The target is the Activator of Hsp90 ATPase homologue 1/2-like C-terminal domain-containing protein from Bacteroidota, possibly one domain of it: MEFTLKTTLNAQAKDIYNAWISSEGHTKMTGGKATASNKIGGSFTAWNGYIQGENLVLEQDKRIVQSWRTSQFESHEEDSQVEVLLVEKGDSTELTLIHSKVPESGEHYIKGWDEHYFQPMKKYFTKN
The starting design, an 81-residue minibinder and the first incumbent: SEELRRRFEAKADELMRRIAEEEPGLKLKAMYDRLRALMAEFVKENPELEDVLERHFGPGSPVGWQLAVELAEKYGLPLSQ
Every structure and effect below is computed by a prediction model, not measured, and real binding may differ.

The first round is Q66M, on the binder's helix 4. Gln66 rests against target Trp47 and hydrogen-bonds to target Asn48. If Q66M is applied to the binder, predicted binding will go up, and the change is kept. Met66 gives up the hydrogen bond but lies against both Trp47 and Asn48. The likely reason is that a flexible, nonpolar side chain suits the face of a tryptophan better than a polar amide does.

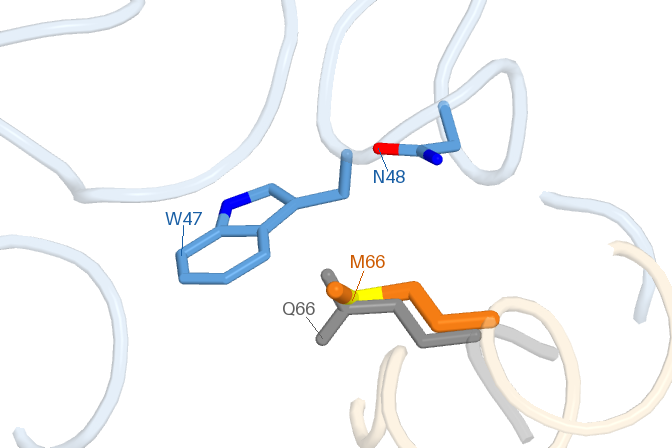
Q66M in close-up, old side chain gray and new one orange, with target Trp47 and Asn48 in blue. Each close-up shows one of several predicted models, with close polar atoms joined by dashes; the text goes by what most predictions agree on, which may be fewer bonds.

Next comes P59D, in the loop leading into helix 4. Pro59 sits against target His108, on a helix of the target. What happens to binding with P59D is that it is predicted to go down, and by a wide margin, so proline stays. Asp59 still touches His108, so the contact list alone doesn't explain the drop. A plausible cause is the swap of a rigid, nonpolar ring for a charged, more flexible residue.

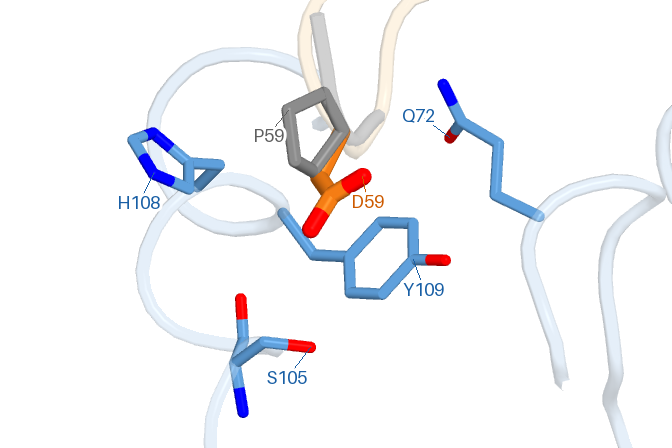
P59D in close-up, with target Gln72, Ser105, His108 and Tyr109.

The third round joins three changes: G58S + S61T + V69A. In the loop, Gly58 and Ser61 make backbone hydrogen bonds, to target Gln72 and Tyr50 respectively; on helix 4, Val69 only grazes target Asn48. The G58S + S61T + V69A variant shows better predicted binding and becomes the incumbent. Both backbone bonds persist. Ser58 now also reaches His108, Thr61 adds a hydrogen bond to target His116, and Pro59 gains target Tyr109, while Ala69 touches nothing steadily. The added loop contacts probably help, but the three changes can't be credited separately.

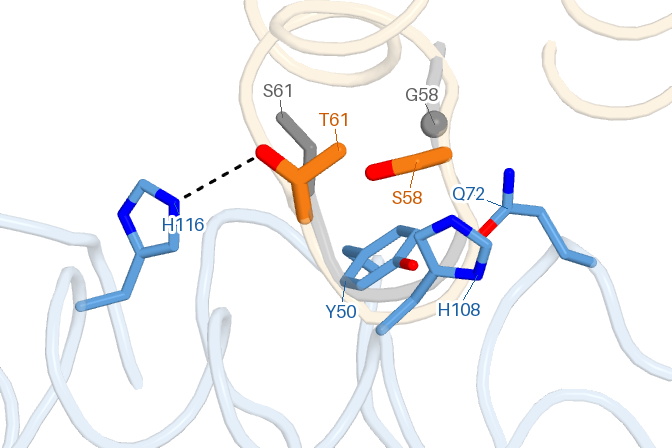
S61T and G58S in close-up, with target Tyr50, Gln72, His108 and His116.

P59V returns to the loop proline, which now lies against both His108 and Tyr109 of the target. Grafting P59V onto the incumbent is predicted to loosen its grip on the target, though less drastically than aspartate did, and it is dropped. Val59 keeps both neighbors, but Ser58 loses His108. Valine is nonpolar too, so greasiness alone seems not to be enough here; proline's stiff ring may also help hold the loop in shape.

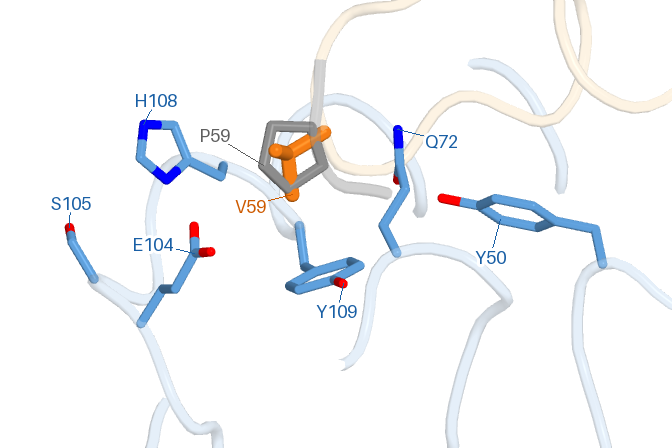
P59V in close-up, with target Tyr50, Gln72, Glu104, Ser105, His108 and Tyr109.

The following round, S58T + P59V, repeats that valine and adds a methyl group next door. Ser58 has its backbone bond to Gln72 and its contact with His108; Pro59 touches His108 and Tyr109. The binder bearing S58T + P59V is predicted to engage the target far less tightly than the incumbent does, and it goes no further. Thr58 keeps the backbone bond but loses His108, and binder Tyr32 loses target Ser71. Since valine alone costs less, threonine appears to add harm of its own, perhaps because it is bulkier.

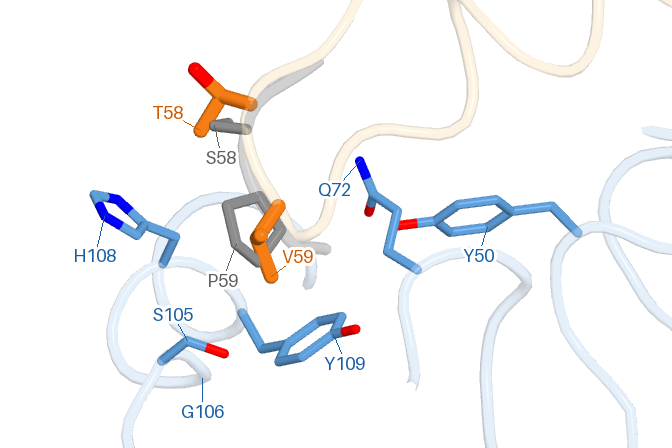
P59V and S58T in close-up, with target Tyr50, Gln72, Ser105, Gly106, His108 and Tyr109.

M31S + T61S pairs a helix 2 residue that has no steady target contact with a return to serine at 61, where threonine holds a backbone bond to Tyr50 and a hydrogen bond to His116. M31S + T61S, predicted call: better, and both are carried forward. Ser31 still touches nothing on the target, and Ser61 keeps only the backbone bond to Tyr50. The contacts don't explain a gain that comes with a lost hydrogen bond, and the two changes aren't separated.

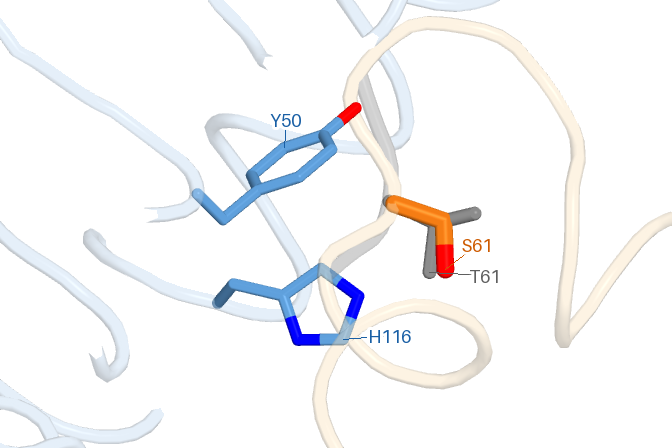
T61S in close-up, with target Tyr50 and His116.

P62K + M66W alters two helix 4 residues that share target Trp47. Pro62 also touches Tyr50 and His116, and Met66 also touches Asn48. If P62K + M66W is applied to the binder, predicted binding will go down sharply, so the incumbent stands. The model can't place either new side chain with confidence, so no new contacts can be read. Lysine puts a charge where a nonpolar ring sat, and tryptophan is much bulkier than methionine; either could be at fault.

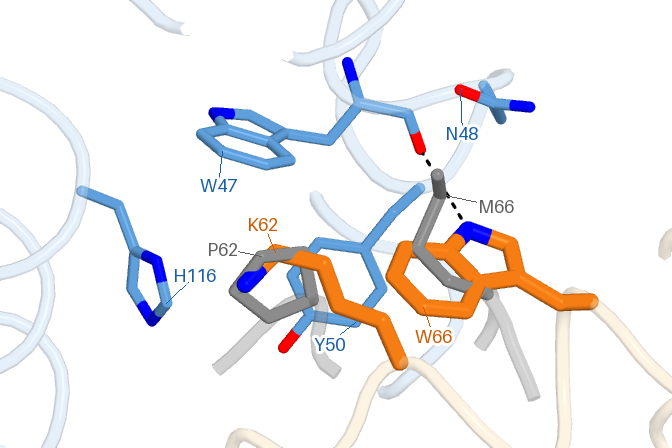
P62K and M66W in close-up, with target Trp47, Asn48, Tyr50 and His116.

P59D + G60N + M66V spans the loop and helix 4. Pro59 now touches target Glu104, His108 and Tyr109, Gly60 makes a backbone bond to Tyr50, and Met66 covers Trp47 and Asn48. What happens to binding with P59D + G60N + M66V is that it is predicted to fall a long way, and none of it is kept. Asp59 and Asn60 both gain hydrogen bonds to His108, and Val66 keeps its two neighbors. Yet Glu104 and Tyr109 are lost at 59, Tyr32 and Phe57 let go of Gln72, and Ser58 leaves His108. New polar bonds evidently don't make up for that, though no single change can be blamed.

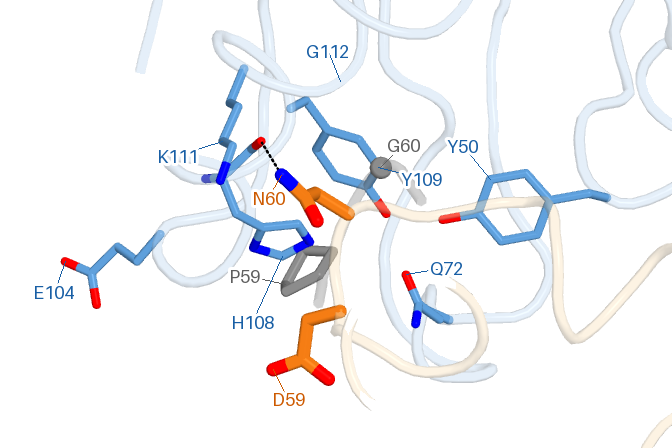
G60N and P59D in close-up, with target Tyr50, Gln72, Glu104, His108, Tyr109, Lys111 and Gly112.

S61G stands alone in its round. Ser61 contributes a backbone hydrogen bond to Tyr50 from the loop. The S61G variant shows much poorer predicted binding, and serine stays. Gly61 retains that bond, and Ser58 even gains a backbone bond to Gln72, so the contacts don't account for the loss. Glycine's extra flexibility, loosening the loop, is a reasonable guess.

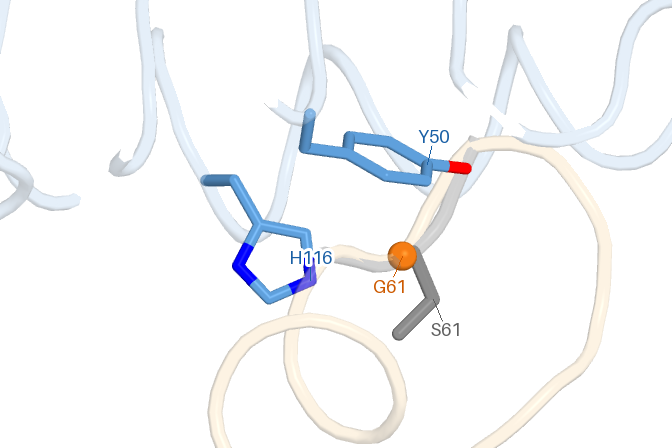
S61G in close-up, with target Tyr50 and His116.

K29Q + E54R changes two charged residues. On helix 2, the Lys29 side chain hydrogen-bonds to the backbone of target Ser71 and rests against that residue; on helix 3, Glu54 only brushes His108. Grafting K29Q + E54R onto the incumbent is predicted to loosen its grip on the target, and both are set aside. Gln29 reproduces the lysine's contacts, while Arg54 has no steady one. That points mildly to the reversed charge at 54, but the lost charge at 29 isn't ruled out.

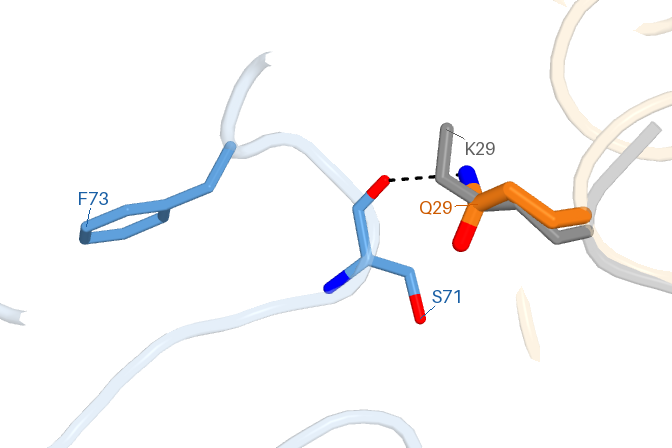
K29Q in close-up, with target Ser71 and Phe73.

P62A trims the proline that touches Trp47, Tyr50 and His116. The binder bearing P62A is predicted to engage the target far less tightly than the incumbent does, so the proline remains. Ala62 touches only Tyr50, and the whole pose shifts: Lys29 trades Ser71 for a salt bridge with target Glu74, Tyr32 loses Gln72, Trp65 picks up Gln72 and Met66 picks up Tyr50. Alanine is probably too small to fill the space between those three target residues.

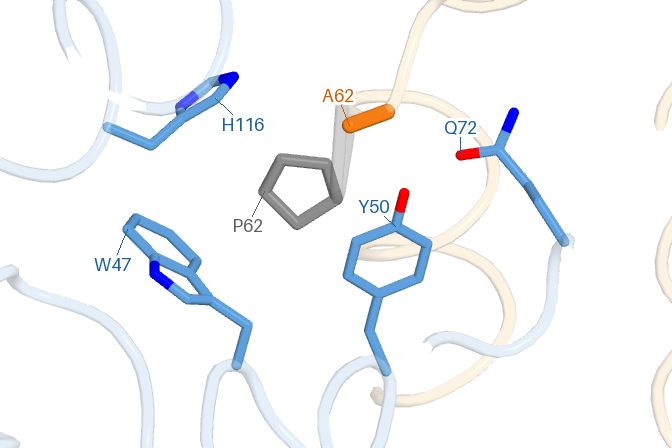
P62A in close-up, with target Trp47, Tyr50, Gln72 and His116.

Y32L + F57L + P59N touches helix 2, helix 3 and the loop together. Tyr32 rests against Gln72, Phe57 makes a backbone bond to the same residue, and Pro59 touches Glu104, His108 and Tyr109. Y32L + F57L + P59N, predicted call: much worse, and the incumbent holds. None of the three new residues is placed reliably, so their contacts can't be judged. Two aromatic rings and a proline vanish at once, which may be too much to lose, but the shares are unknown.

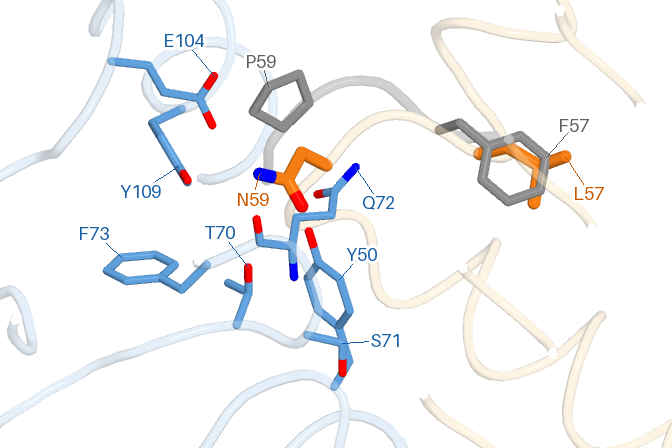
P59N and F57L, with the variant laid onto the earlier design's pose, and target Tyr50, Thr70, Ser71, Gln72, Phe73, Glu104 and Tyr109.

S58T + P59M + G60S rewrites three loop residues in a row. Ser58 touches His108, Pro59 touches Glu104, His108 and Tyr109, and Gly60 gives a backbone bond to Tyr50. If S58T + P59M + G60S is applied to the binder, predicted binding will go down by a large step, and the loop is left as it was. The model is unsure where all three side chains go. Methionine is nonpolar but floppy, so losing proline's stiffness is one possible cause among three.

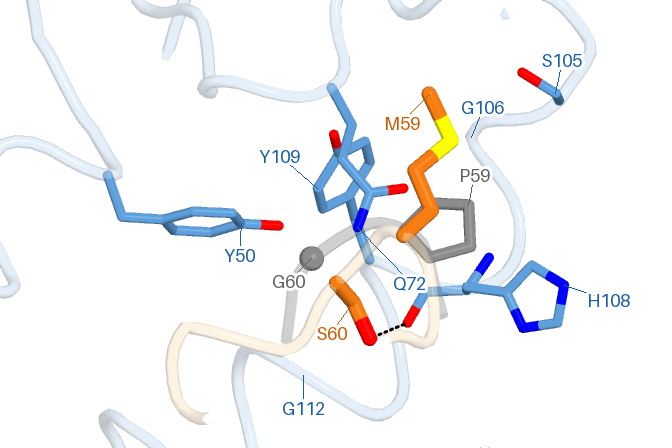
P59M and G60S in close-up, with target Tyr50, Gln72, Ser105, Gly106, His108, Tyr109 and Gly112.

G25E + L49F + L53Y lies away from the target: Gly25 is in a loop, Leu49 and Leu53 are on helix 3, and none has a steady target contact. What happens to binding with G25E + L49F + L53Y is that it is predicted to go up, and all three join the incumbent. The new residues don't touch the target either, and Ser58 loses His108. The contacts don't explain the gain; an indirect effect through the binder's own fold is possible.

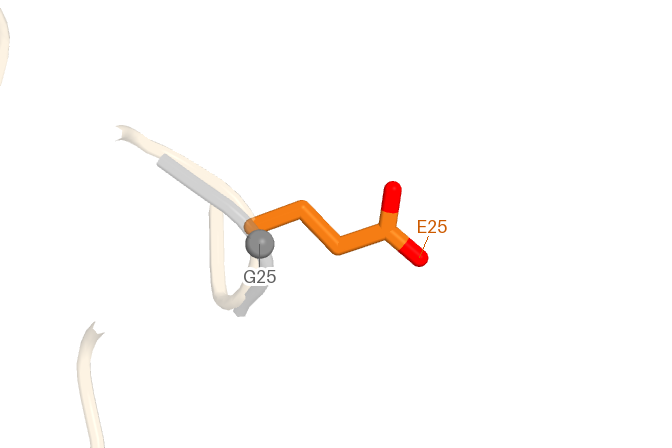
G25E in close-up, with no target residue near enough to be drawn.

E54G + S58G + V63G puts three glycines around the loop. Glu54 now hydrogen-bonds to His108, Ser58 grazes Tyr50, Gln72 and His108, and Val63, on helix 4, grazes His116. The E54G + S58G + V63G variant shows far poorer predicted binding and is rejected. Gly54 and Gly63 have no steady contact. Backbone bonds appear from 58 and 60 to Gln72 and from 60 and 61 to Tyr50, but Pro59 loses its own backbone bond to Tyr50 and its contact with Glu104. Missing side chains and a looser backbone probably both matter.

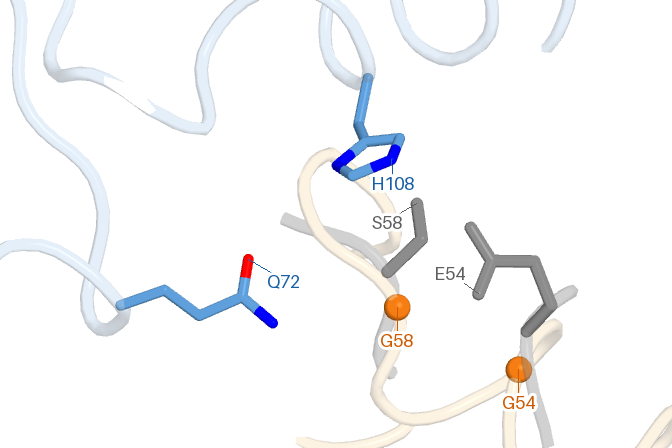
S58G and E54G in close-up, with target Gln72 and His108.

Q81H changes the binder's last residue, which skims target Gly49 and Ser71. Grafting Q81H onto the incumbent is predicted to loosen its grip on the target badly, so glutamine stays. His81 rests more firmly on Gly49, and Arg55 gains a salt bridge with target Glu115. Meanwhile Arg36 loses Gln72, Glu54 loses its bond to His108, and Pro59 loses its backbone bond to Tyr50. The bulkier ring may disturb the fit, since contacts far along the chain change too.

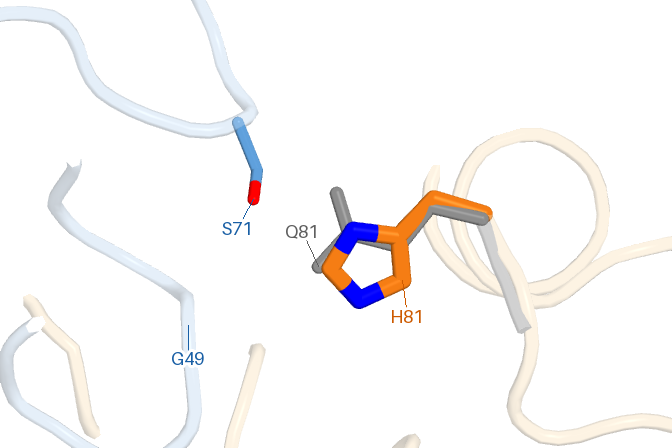
Q81H in close-up, with target Gly49 and Ser71.

S58Y + P59G + S61N again remakes the loop. Ser58 grazes Tyr50, Gln72 and His108; Pro59 has a backbone bond to Tyr50 and touches Glu104, His108 and Tyr109; Ser61 grazes Tyr50 and His116. The binder bearing S58Y + P59G + S61N is predicted to engage the target much less tightly than the incumbent does, and it isn't adopted. Tyr58 gains Gln72 and His108, and Asn61 gains a backbone bond to Tyr50, but Gly59 only skims its surroundings. Losing the proline ring is a likely contributor, not an isolated one.

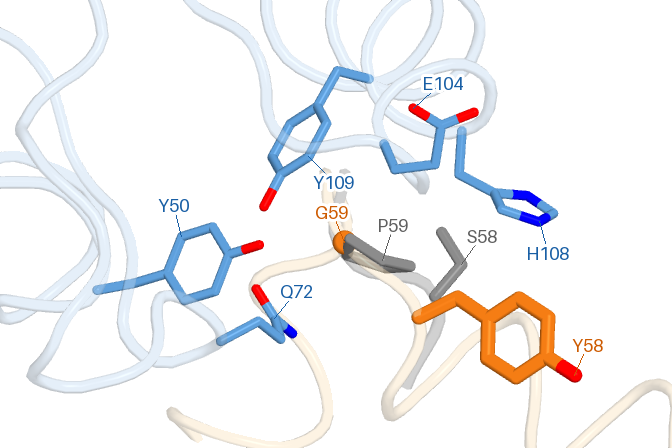
P59G and S58Y in close-up, with target Tyr50, Gln72, Glu104, His108 and Tyr109.

The best design is therefore the incumbent set by G25E + L49F + L53Y, which also carries M31S, G58S, Q66M and V69A and has its original serine at 61. It is predicted to bind far better than the starting design: SEELRRRFEAKADELMRRIAEEEPELKLKASYDRLRALMAEFVKENPEFEDVYERHFSPGSPVGWMLAAELAEKYGLPLSQ

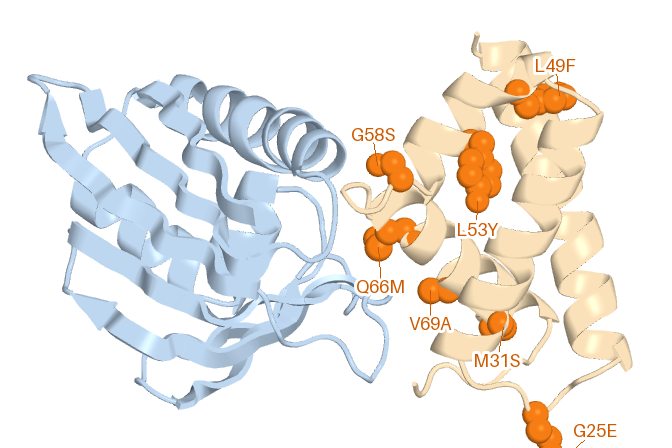
The whole final complex, target pale blue and binder pale orange, with side chains that differ from the start as orange spheres.

The predictions favor a binder that sets a stiff, nonpolar loop and helix start against this target. Position 59 wants proline, against Glu104, His108 and Tyr109: aspartate and valine each fail alone, and asparagine, methionine and glycine fail in company. Position 62 also wants proline, between Trp47, Tyr50 and His116; alanine is too little, and lysine fares badly alongside another change. Methionine at 66 suits Trp47 and Asn48, and the tryptophan and valine tried there come only in losing combinations.

In the loop, small serines at 58 and 61 look best. Threonine at 58 seems harmful, glycine at 61 clearly so, and Gly60 is safest left alone, though it is never tested by itself. Lys29 by Ser71, Tyr32 and Phe57 by Gln72, and Glu54 by His108 are worth keeping, with the doubt that they change only in groups. Trp65, which covers Asn48 through Ser71, is never varied, so its importance is assumed. Gln81 should stay. Changes away from the interface can pay off, but here the contacts don't say why.